# Fitting a minibinder to a DUF433 domain-containing protein

This site on a bacterial DUF433 domain-containing protein posed a mixed chemical problem. Exposed leucine, valine and alanine side chains lay along a helix, close to a surface rich in arginine and glutamate. A binder had to cover nonpolar groups without stripping water from nearby charges and leaving them unpaired.

Target sequence: MVLAVEAPPLRQDAKGGLRVGASRVLVELVIRAFKDGATAETIAQRYPTATLTDIYGVIAYYLRHQPEMEAYMRTREHQAQAVLERLEEHQRDTTELRKRLLARQQPVTV

Starting minibinder, 63 residues: SKELLKYLLKNFPDEPYYAFRFVAKKYGGPEAKEKAKKLAELYKKEDPDNVDVDEVMKIIFGN

Structure prediction before any mutation:
Amino acid sequence: MVLAVEAPPLRQDAKGGLRVGASRVLVELVIRAFKDGATAETIAQRYPTATLTDIYGVIAYYLRHQPEMEAYMRTREHQAQAVLERLEEHQRDTTELRKRLLARQQPVTV
Amino acid sequence: SKELLKYLLKNFPDEPYYAFRFVAKKYGGPEAKEKAKKLAELYKKEDPDNVDVDEVMKIIFGN
Repeated sequence: MVLAVEAPPLRQDAKGGLRVGASRVLVELVIRAFKDGATAETIAQRYPTATLTDIYGVIAYYLRHQPEMEAYMRTREHQAQAVLERLEEHQRDTTELRKRLLARQQPVTV
Repeated sequence: SKELLKYLLKNFPDEPYYAFRFVAKKYGGPEAKEKAKKLAELYKKEDPDNVDVDEVMKIIFGN
């Protein structure tokens, strides 16, 4: 038999993100575009470093594993949100400290 | 703030989608688009081969 069984074109990066084949394109970009009604051909034109074959493979994988893929996408969103919440907390703390320092440094009229 | 945009680049160096989503959420309207344009310039400066940056910005912010 010369036909081979192949893994889906999903490559996990070091942060647990899924990439399309050998490309740097995040799988969630393909899935979001597909859900918005884009064709695989349109998506391949948007992300020319991803192959049309791999985009079809990602879409097929999504359709077969929708609950798992939706959970993956939620996890990615939560991970990104955690980073952003730490940034917002740091900015809030720095702003409050700056306000207190400026209040103590009110100009003195001579 | 340019320091905020550099922080986003540092935390999402190969995931501009999430950095642009943050800019859209934190700022509104024309300010968000202005900040997104500056963020895209930073991404392209640090990684000129990342051809997806402009498409990601267009998806999130529109025309």

Every structure and outcome here came from computational prediction rather than a lab measurement. Each candidate was compared with its parent, the best design up to that point.

## The nonpolar helix face and the arginine patch

The first candidate changed binder L to N at position 8, in helix 1, and K to I at position 25, in helix 2. L8 had only grazed target L84, and K25 had only grazed target Q81. With these mutations, predicted binding appeared greatly diminished, and the parent stayed. No reliable bound arrangement emerged. A polar asparagine may have disturbed the binder's own packing, but the faint original contacts did not explain the loss.

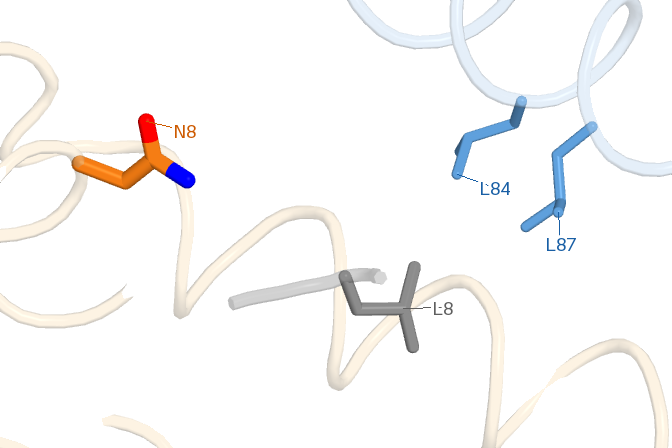
L to N at position 8, overlaid on the parent's pose near target L84 and L87, with the old side chain gray, the new one orange and target residues blue. Throughout, dashed lines are the polar contacts of just the one model drawn; some don't hold up in repeat predictions, and the text doesn't count them.

Next came D to Q at loop position 14 and V to I at position 56, in helix 4. Binder D14 had formed salt bridges with target R19 and R24, while V56 had brushed target L29. In simulations, this variant was predicted to bind less favorably than the parent and was dropped. Q14 kept a backbone hydrogen bond to R19 but lost the salt bridges, and I56 packed against L29. Removing the charge plausibly cost more than the added packing returned.

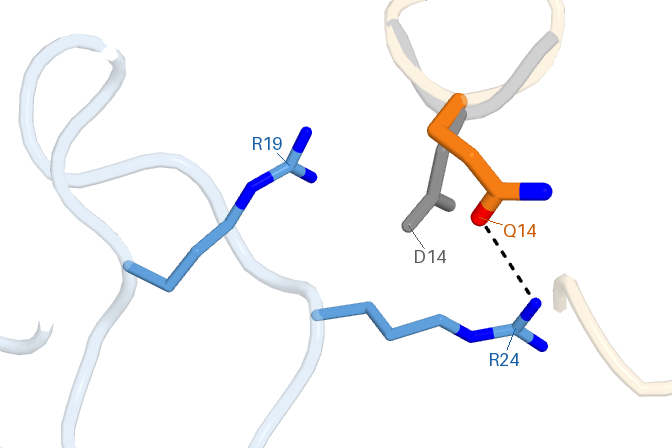
D to Q at position 14, beside target R19 and R24.

Another candidate paired F to L at loop position 12 with Y to W at position 18, in helix 2. Binder F12 had covered target A80 and V83. Y18 had hydrogen-bonded to target E28 and rested on R76 and A80. The prediction: a far worse binder, which was discarded. It could not be placed with confidence. Leucine removed a flat ring, while tryptophan added bulk and lacked the hydroxyl, so either could have spoiled the fit.

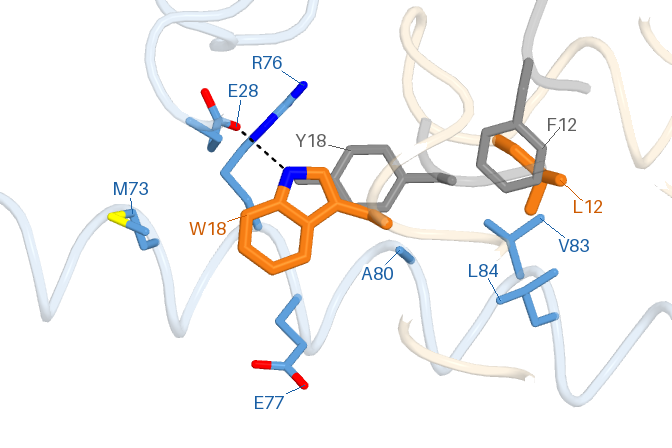
Y to W at position 18 and F to L at position 12, with target E28, R76, A80 and V83.

N to Y at loop position 50 was tried alone, where the asparagine had leaned on target R24. In this variant, the modelled association was stronger than in the parent, and Y50 was carried forward. The tyrosine also lay against R24. Elsewhere, binder D52 gained contact with target T49, and binder F22 lost contact with target L87. An aromatic ring probably offered the arginine a broader surface than the small amide had.

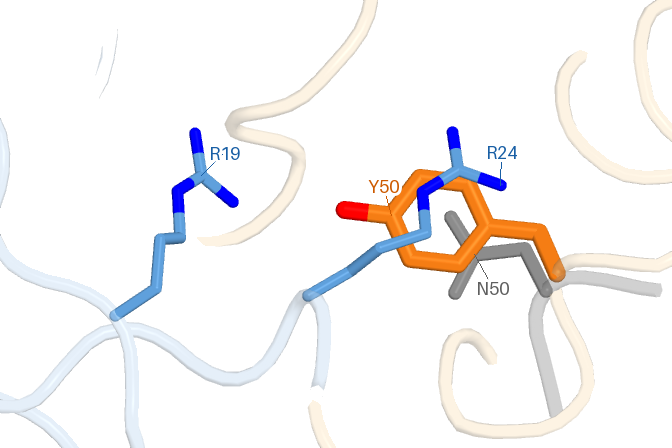
N to Y at position 50, near target R19 and R24.

F to L at position 12 was then combined with K to M at position 25. In this parent, F12 touched target A80, V83 and L84, while K25 hardly reached target Q81. Carrying these mutations, the computed complex appeared far less stable, and neither was kept. No dependable pose was found. Suspicion fell on L12, shared with an earlier large loss, although it was never tested alone.

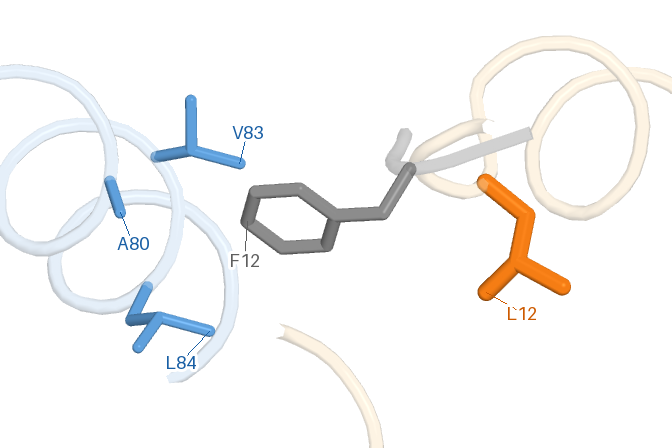
F to L at position 12, overlaid on the parent's pose by target A80, V83 and L84.

The next mutations were Y to F at position 7, in helix 1, and R to K at position 21, in helix 2. Binder Y7 had rested on target L87, and R21 had paired with target E77 close to the like charge of R32. In their presence, predicted binding appeared diminished, so the parent stood. F7 covered target V83 and L87, and K21 kept the salt bridge. Binder F22 lost contact with target E88, as did binder E55 with target Y47, but the mutated sites themselves offered no clear explanation.

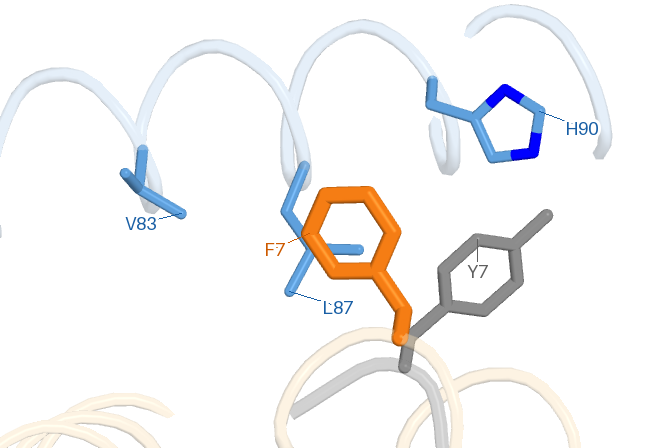
Y to F at position 7, with target V83, L87 and H90.

D to S at position 14 came with Y to R at position 50. Binder D14 had paired with target R19 and R24, and Y50 had lain against R24. The variant was predicted to bind less favorably than the parent and was set aside. S14 hydrogen-bonded to R19 without forming a salt bridge, and R50 put a positive charge beside R24. Both mutations probably made the binder a poorer electrostatic match for this patch.

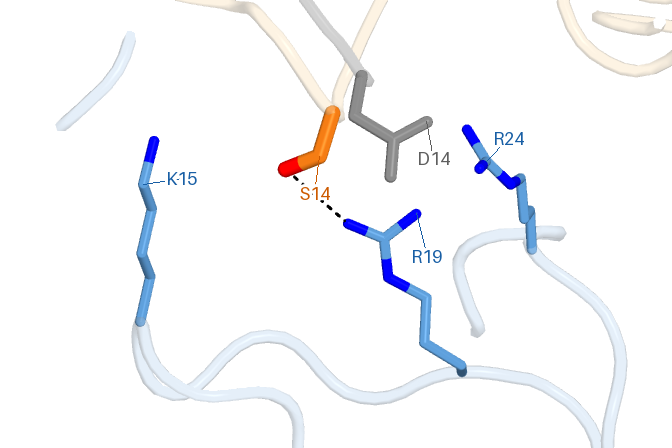
D to S at position 14, among target K15, R19 and R24.

## The binder's second helix and its neighbors

The following candidate carried F to L at position 22, in helix 2, and V to I at position 56. Binder F22 had contacted target L84 and E88, while V56 had skimmed target L29 and Y47. The computed verdict: a better binder, and the new parent. L22 settled on target A80 and L84, I56 reached L29, and binder Y7 gained a hydrogen bond to the backbone of target V83. Better matching of aliphatic surfaces was a likely reason, though neither mutation could be credited separately.

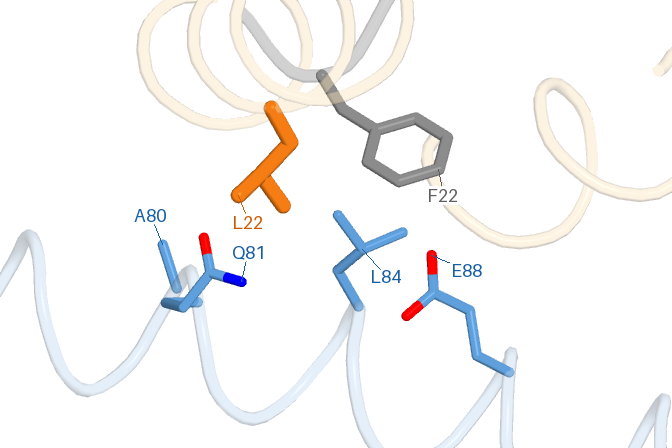
F to L at position 22, facing target A80, Q81, L84 and E88.

F to S at position 12 was a single mutation of the ring covering target A80 and V83. In this variant, the predicted association was far weaker than in the parent, so F12 stayed. The complex had no trustworthy arrangement. A small polar serine presumably could not replace the ring's nonpolar surface.

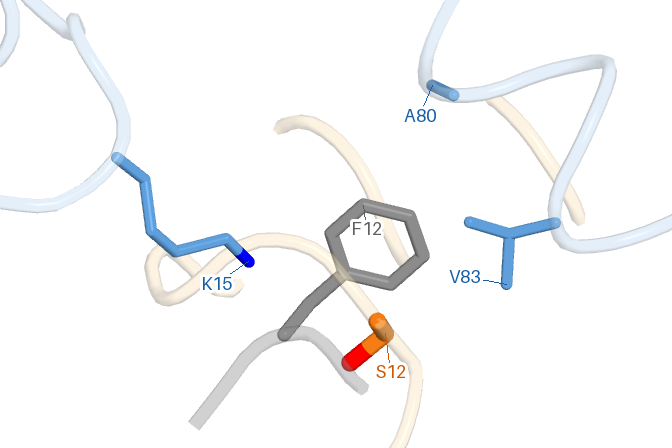
F to S at position 12, overlaid on the parent's pose near target K15, A80 and V83.

Y to W at position 17, in helix 2, was paired with E to D at position 55, in helix 4. Binder Y17 had packed against target L26 and L29 and hydrogen-bonded to R32. E55 had lain along target R46 and Y47. With this pair, the modelled complex appeared far less stable, and the parent remained. W17 touched L29 and R32 but lost L26 and the hydrogen bond, while the shorter D55 lost Y47. The missing hydroxyl may have mattered, but its effect was not isolated.

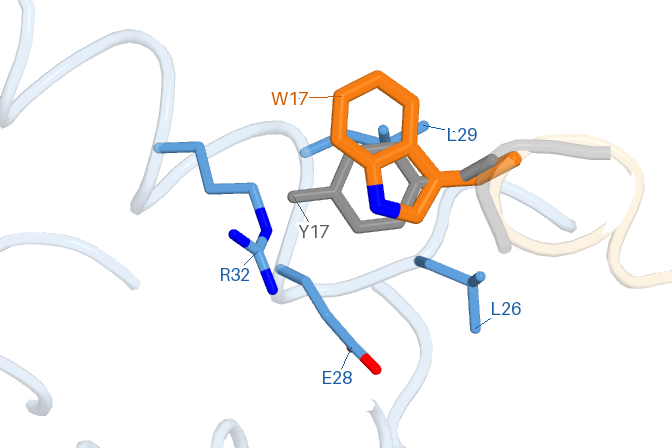
Y to W at position 17, with target L26, E28, L29 and R32.

Then came Y to W at position 7 and D to E at position 14. Binder Y7 had covered target V83 and L87 and bonded to the V83 backbone, while D14 had bridged target R19 and R24. With these mutations, computed binding appeared reduced, and both were dropped. W7 kept only L87, and E14 lost the salt bridge to R19. Since the charge was unchanged, side-chain length or shape seemed the likelier problem.

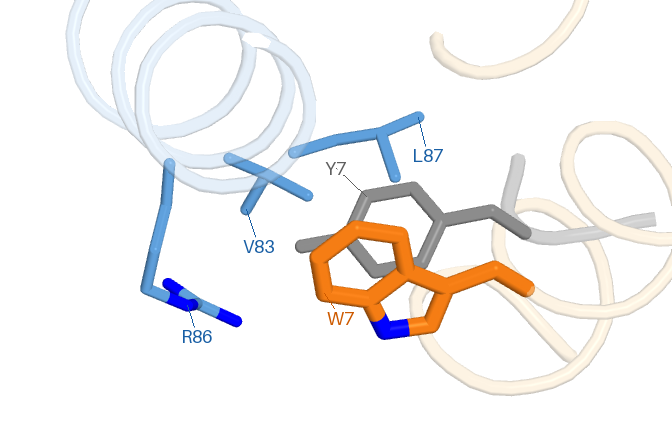
Y to W at position 7, beside target V83, R86 and L87.

L to V at position 4, in helix 1, accompanied R to K at position 21. Binder L4 had touched target L87, and R21 had paired with target E77 near R32. In simulations, this variant was predicted to bind more favorably and became the parent. V4 and K21 kept those partners, binder K26 gained contact with L87, and Y7 lost its hydrogen bond. These shifts did not clearly explain the gain. K21 had also appeared in a losing pair, so the accompanying mutation or the background apparently mattered.

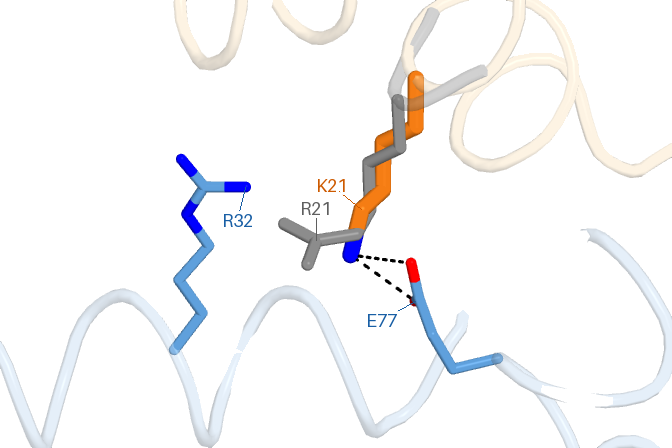
R to K at position 21, near target R32 and E77.

## The rim and the loop after helix 1

E to D at position 41 altered a residue in binder helix 3 that had no persistent target contact. The prediction: essentially no change in binding, so the parent was retained. D41 also made no lasting contact, as might be expected for a conservative swap away from the interface.

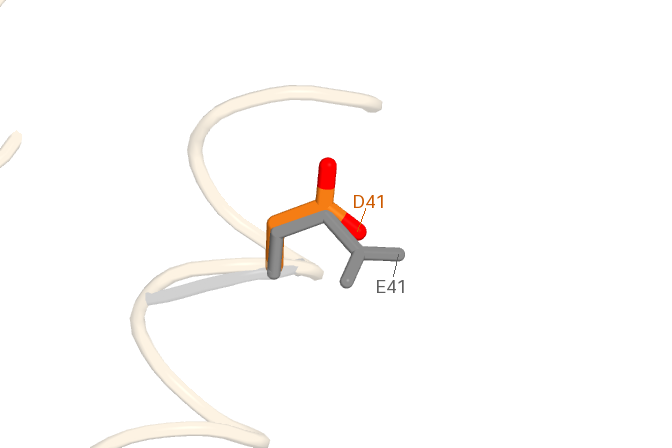
E to D at position 41, with no target residue close enough to draw.

Y to F at position 7 was next joined by E to A at position 55. Binder Y7 had covered target V83 and L87, and E55 had rested on target R46 and Y47. In this variant, the modelled association was about as strong as in the parent, which stayed. F7 preserved its packing, while A55 barely reached its neighbors. Neither the hydroxyl nor the glutamate seemed essential, although new contacts, including a hydrogen bond from binder N11 to target R86, may have compensated.

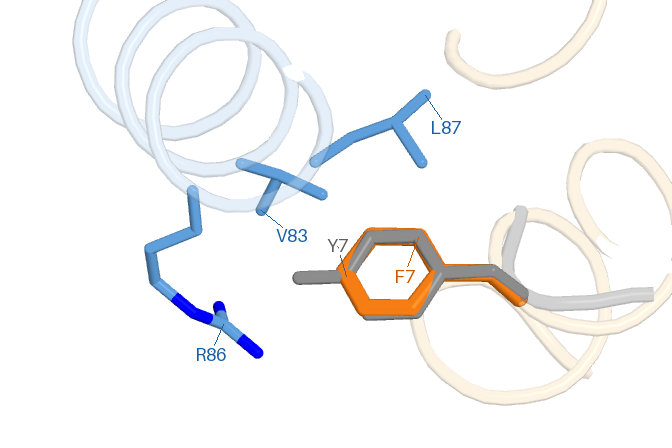
Y to F at position 7, against target V83, R86 and L87.

Another candidate combined D to I at loop position 47 with I to E at position 60, in helix 4. Binder D47 had formed a salt bridge with target R24, and I60 had grazed target R32. Carrying both, the predicted complex appeared less stable, and the candidate was dropped. E60 paired with R32, but I47 lost the R24 bridge, and binder Y17 and I59 stopped packing against R32. The new ion pair apparently did not repay those losses.

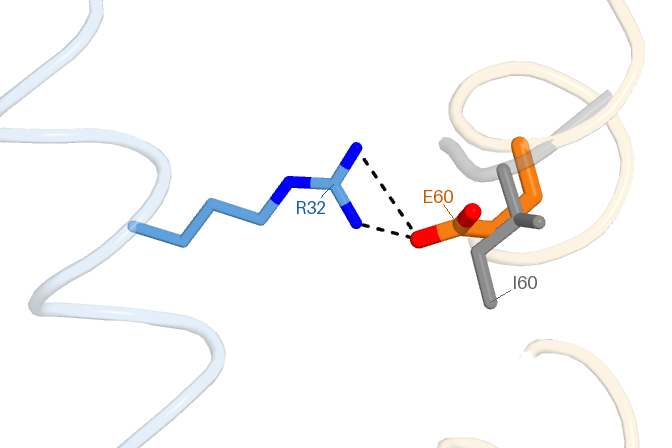
I to E at position 60, next to target R32.

F to V at position 12 was tested alone, replacing the ring over target A80 and V83. In its presence, modelled binding appeared diminished, and the parent held. V12 touched V83 but no longer A80, and binder Y7 and N11 lost V83 as well. Valine was probably too short to span the patch, despite being nonpolar.

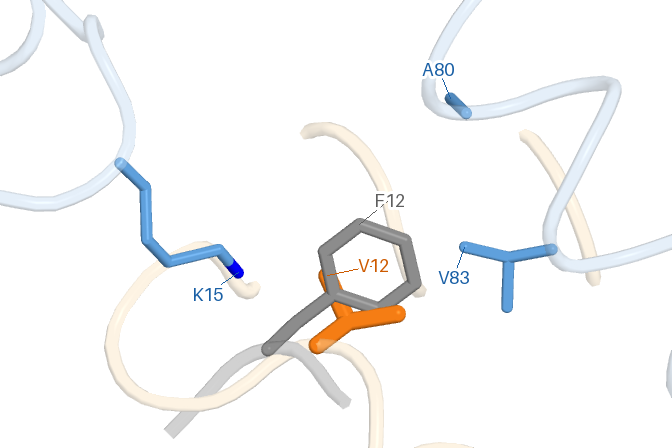
F to V at position 12, with target K15, A80 and V83.

Y to F at position 7, N to E at position 11 and I to A at position 59 arrived together. In helix 1, Y7 had covered target V83 and L87, and N11 had touched V83 and made a backbone hydrogen bond to target K15. In helix 4, I59 had rested on target R32 and Y47. The variant was predicted to bind more favorably than the parent, and all three mutations were kept. F7 and E11 preserved the earlier contacts, E11 added a salt bridge to target R86, and A59 traded packing for a backbone hydrogen bond to R32. The added charge pair was a plausible contributor, though it was not isolated.

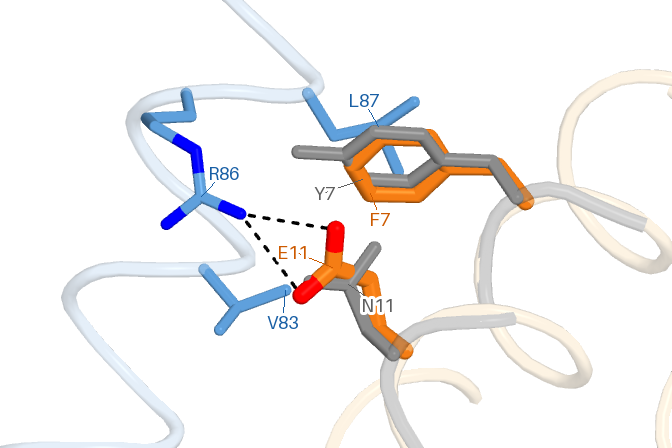
N to E at position 11 and Y to F at position 7, by target V83, R86 and L87.

A set of loop mutations changed F to Q at position 12, E to K at position 15 and D to N at position 49. Binder F12 had covered target A80 and V83, E15 had bridged target K15 and R76 despite nearby target D13, and D49 had skimmed target R24. The computed result: a far worse binder, not carried forward. Q12 scarcely reached V83, the binder's new lysine sat near target R19 and R76, and N49 leaned on R24. Lost nonpolar cover and charge repulsion probably both contributed.

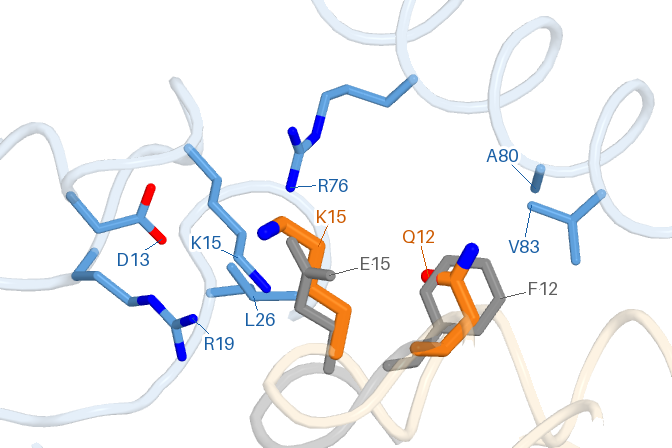
E to K at position 15 and F to Q at position 12, with target D13, K15, R19, R76, A80 and V83.

## The whole interface

The best design was the candidate that introduced F7, E11 and A59, having inherited V4, K21, L22, Y50 and I56. It was predicted to bind far better than the starting design, with a confidently modelled interface.

Final sequence: SKEVLKFLLKEFPDEPYYAFKLVAKKYGGPEAKEKAKKLAELYKKEDPDYVDVDEIMKAIFGN

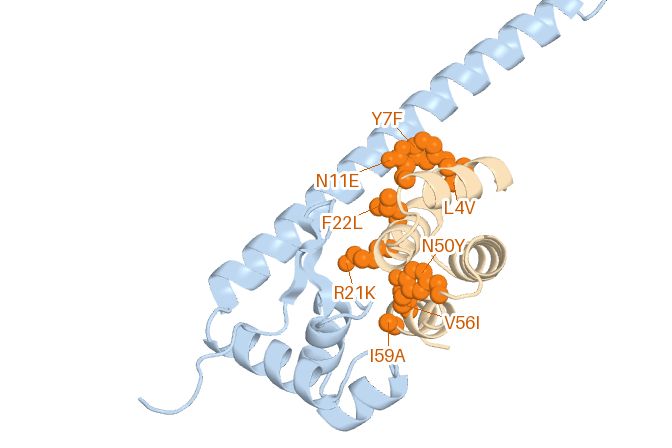
The final complex, with the target pale blue, the binder pale orange and side chains that differ from the start as orange spheres.

Along target A80, V83, L84 and L87, the predictions favored nonpolar cover from binder V4, F7, F12 and L22. Phenylalanine at position 12 had the clearest support, since serine and valine each lowered predicted binding alone, and every candidate with leucine or glutamine there fared far worse. Around target L26, E28, L29 and R32, the favored design kept tyrosines at positions 17 and 18, with I56 against L29.

At the charged surfaces, the predictions favored acidic binder residues facing target arginines: D14 at R19 and R24, D47 at R24, E15 at R76 and E11 at R86. Binder K21 and K26 complemented target E77 and E88. Tyrosine at position 50, against R24, was the only predicted gain traced to a single mutation, while positions 41 and 55 appeared to tolerate aspartate and alanine, respectively.

The predictions disfavored smaller or polar residues at position 12. On the less direct evidence of combined mutations, they also favored avoiding tryptophan at positions 7, 17 and 18, keeping the aspartates at 14 and 47, and placing no new positive charge beside the target's arginines.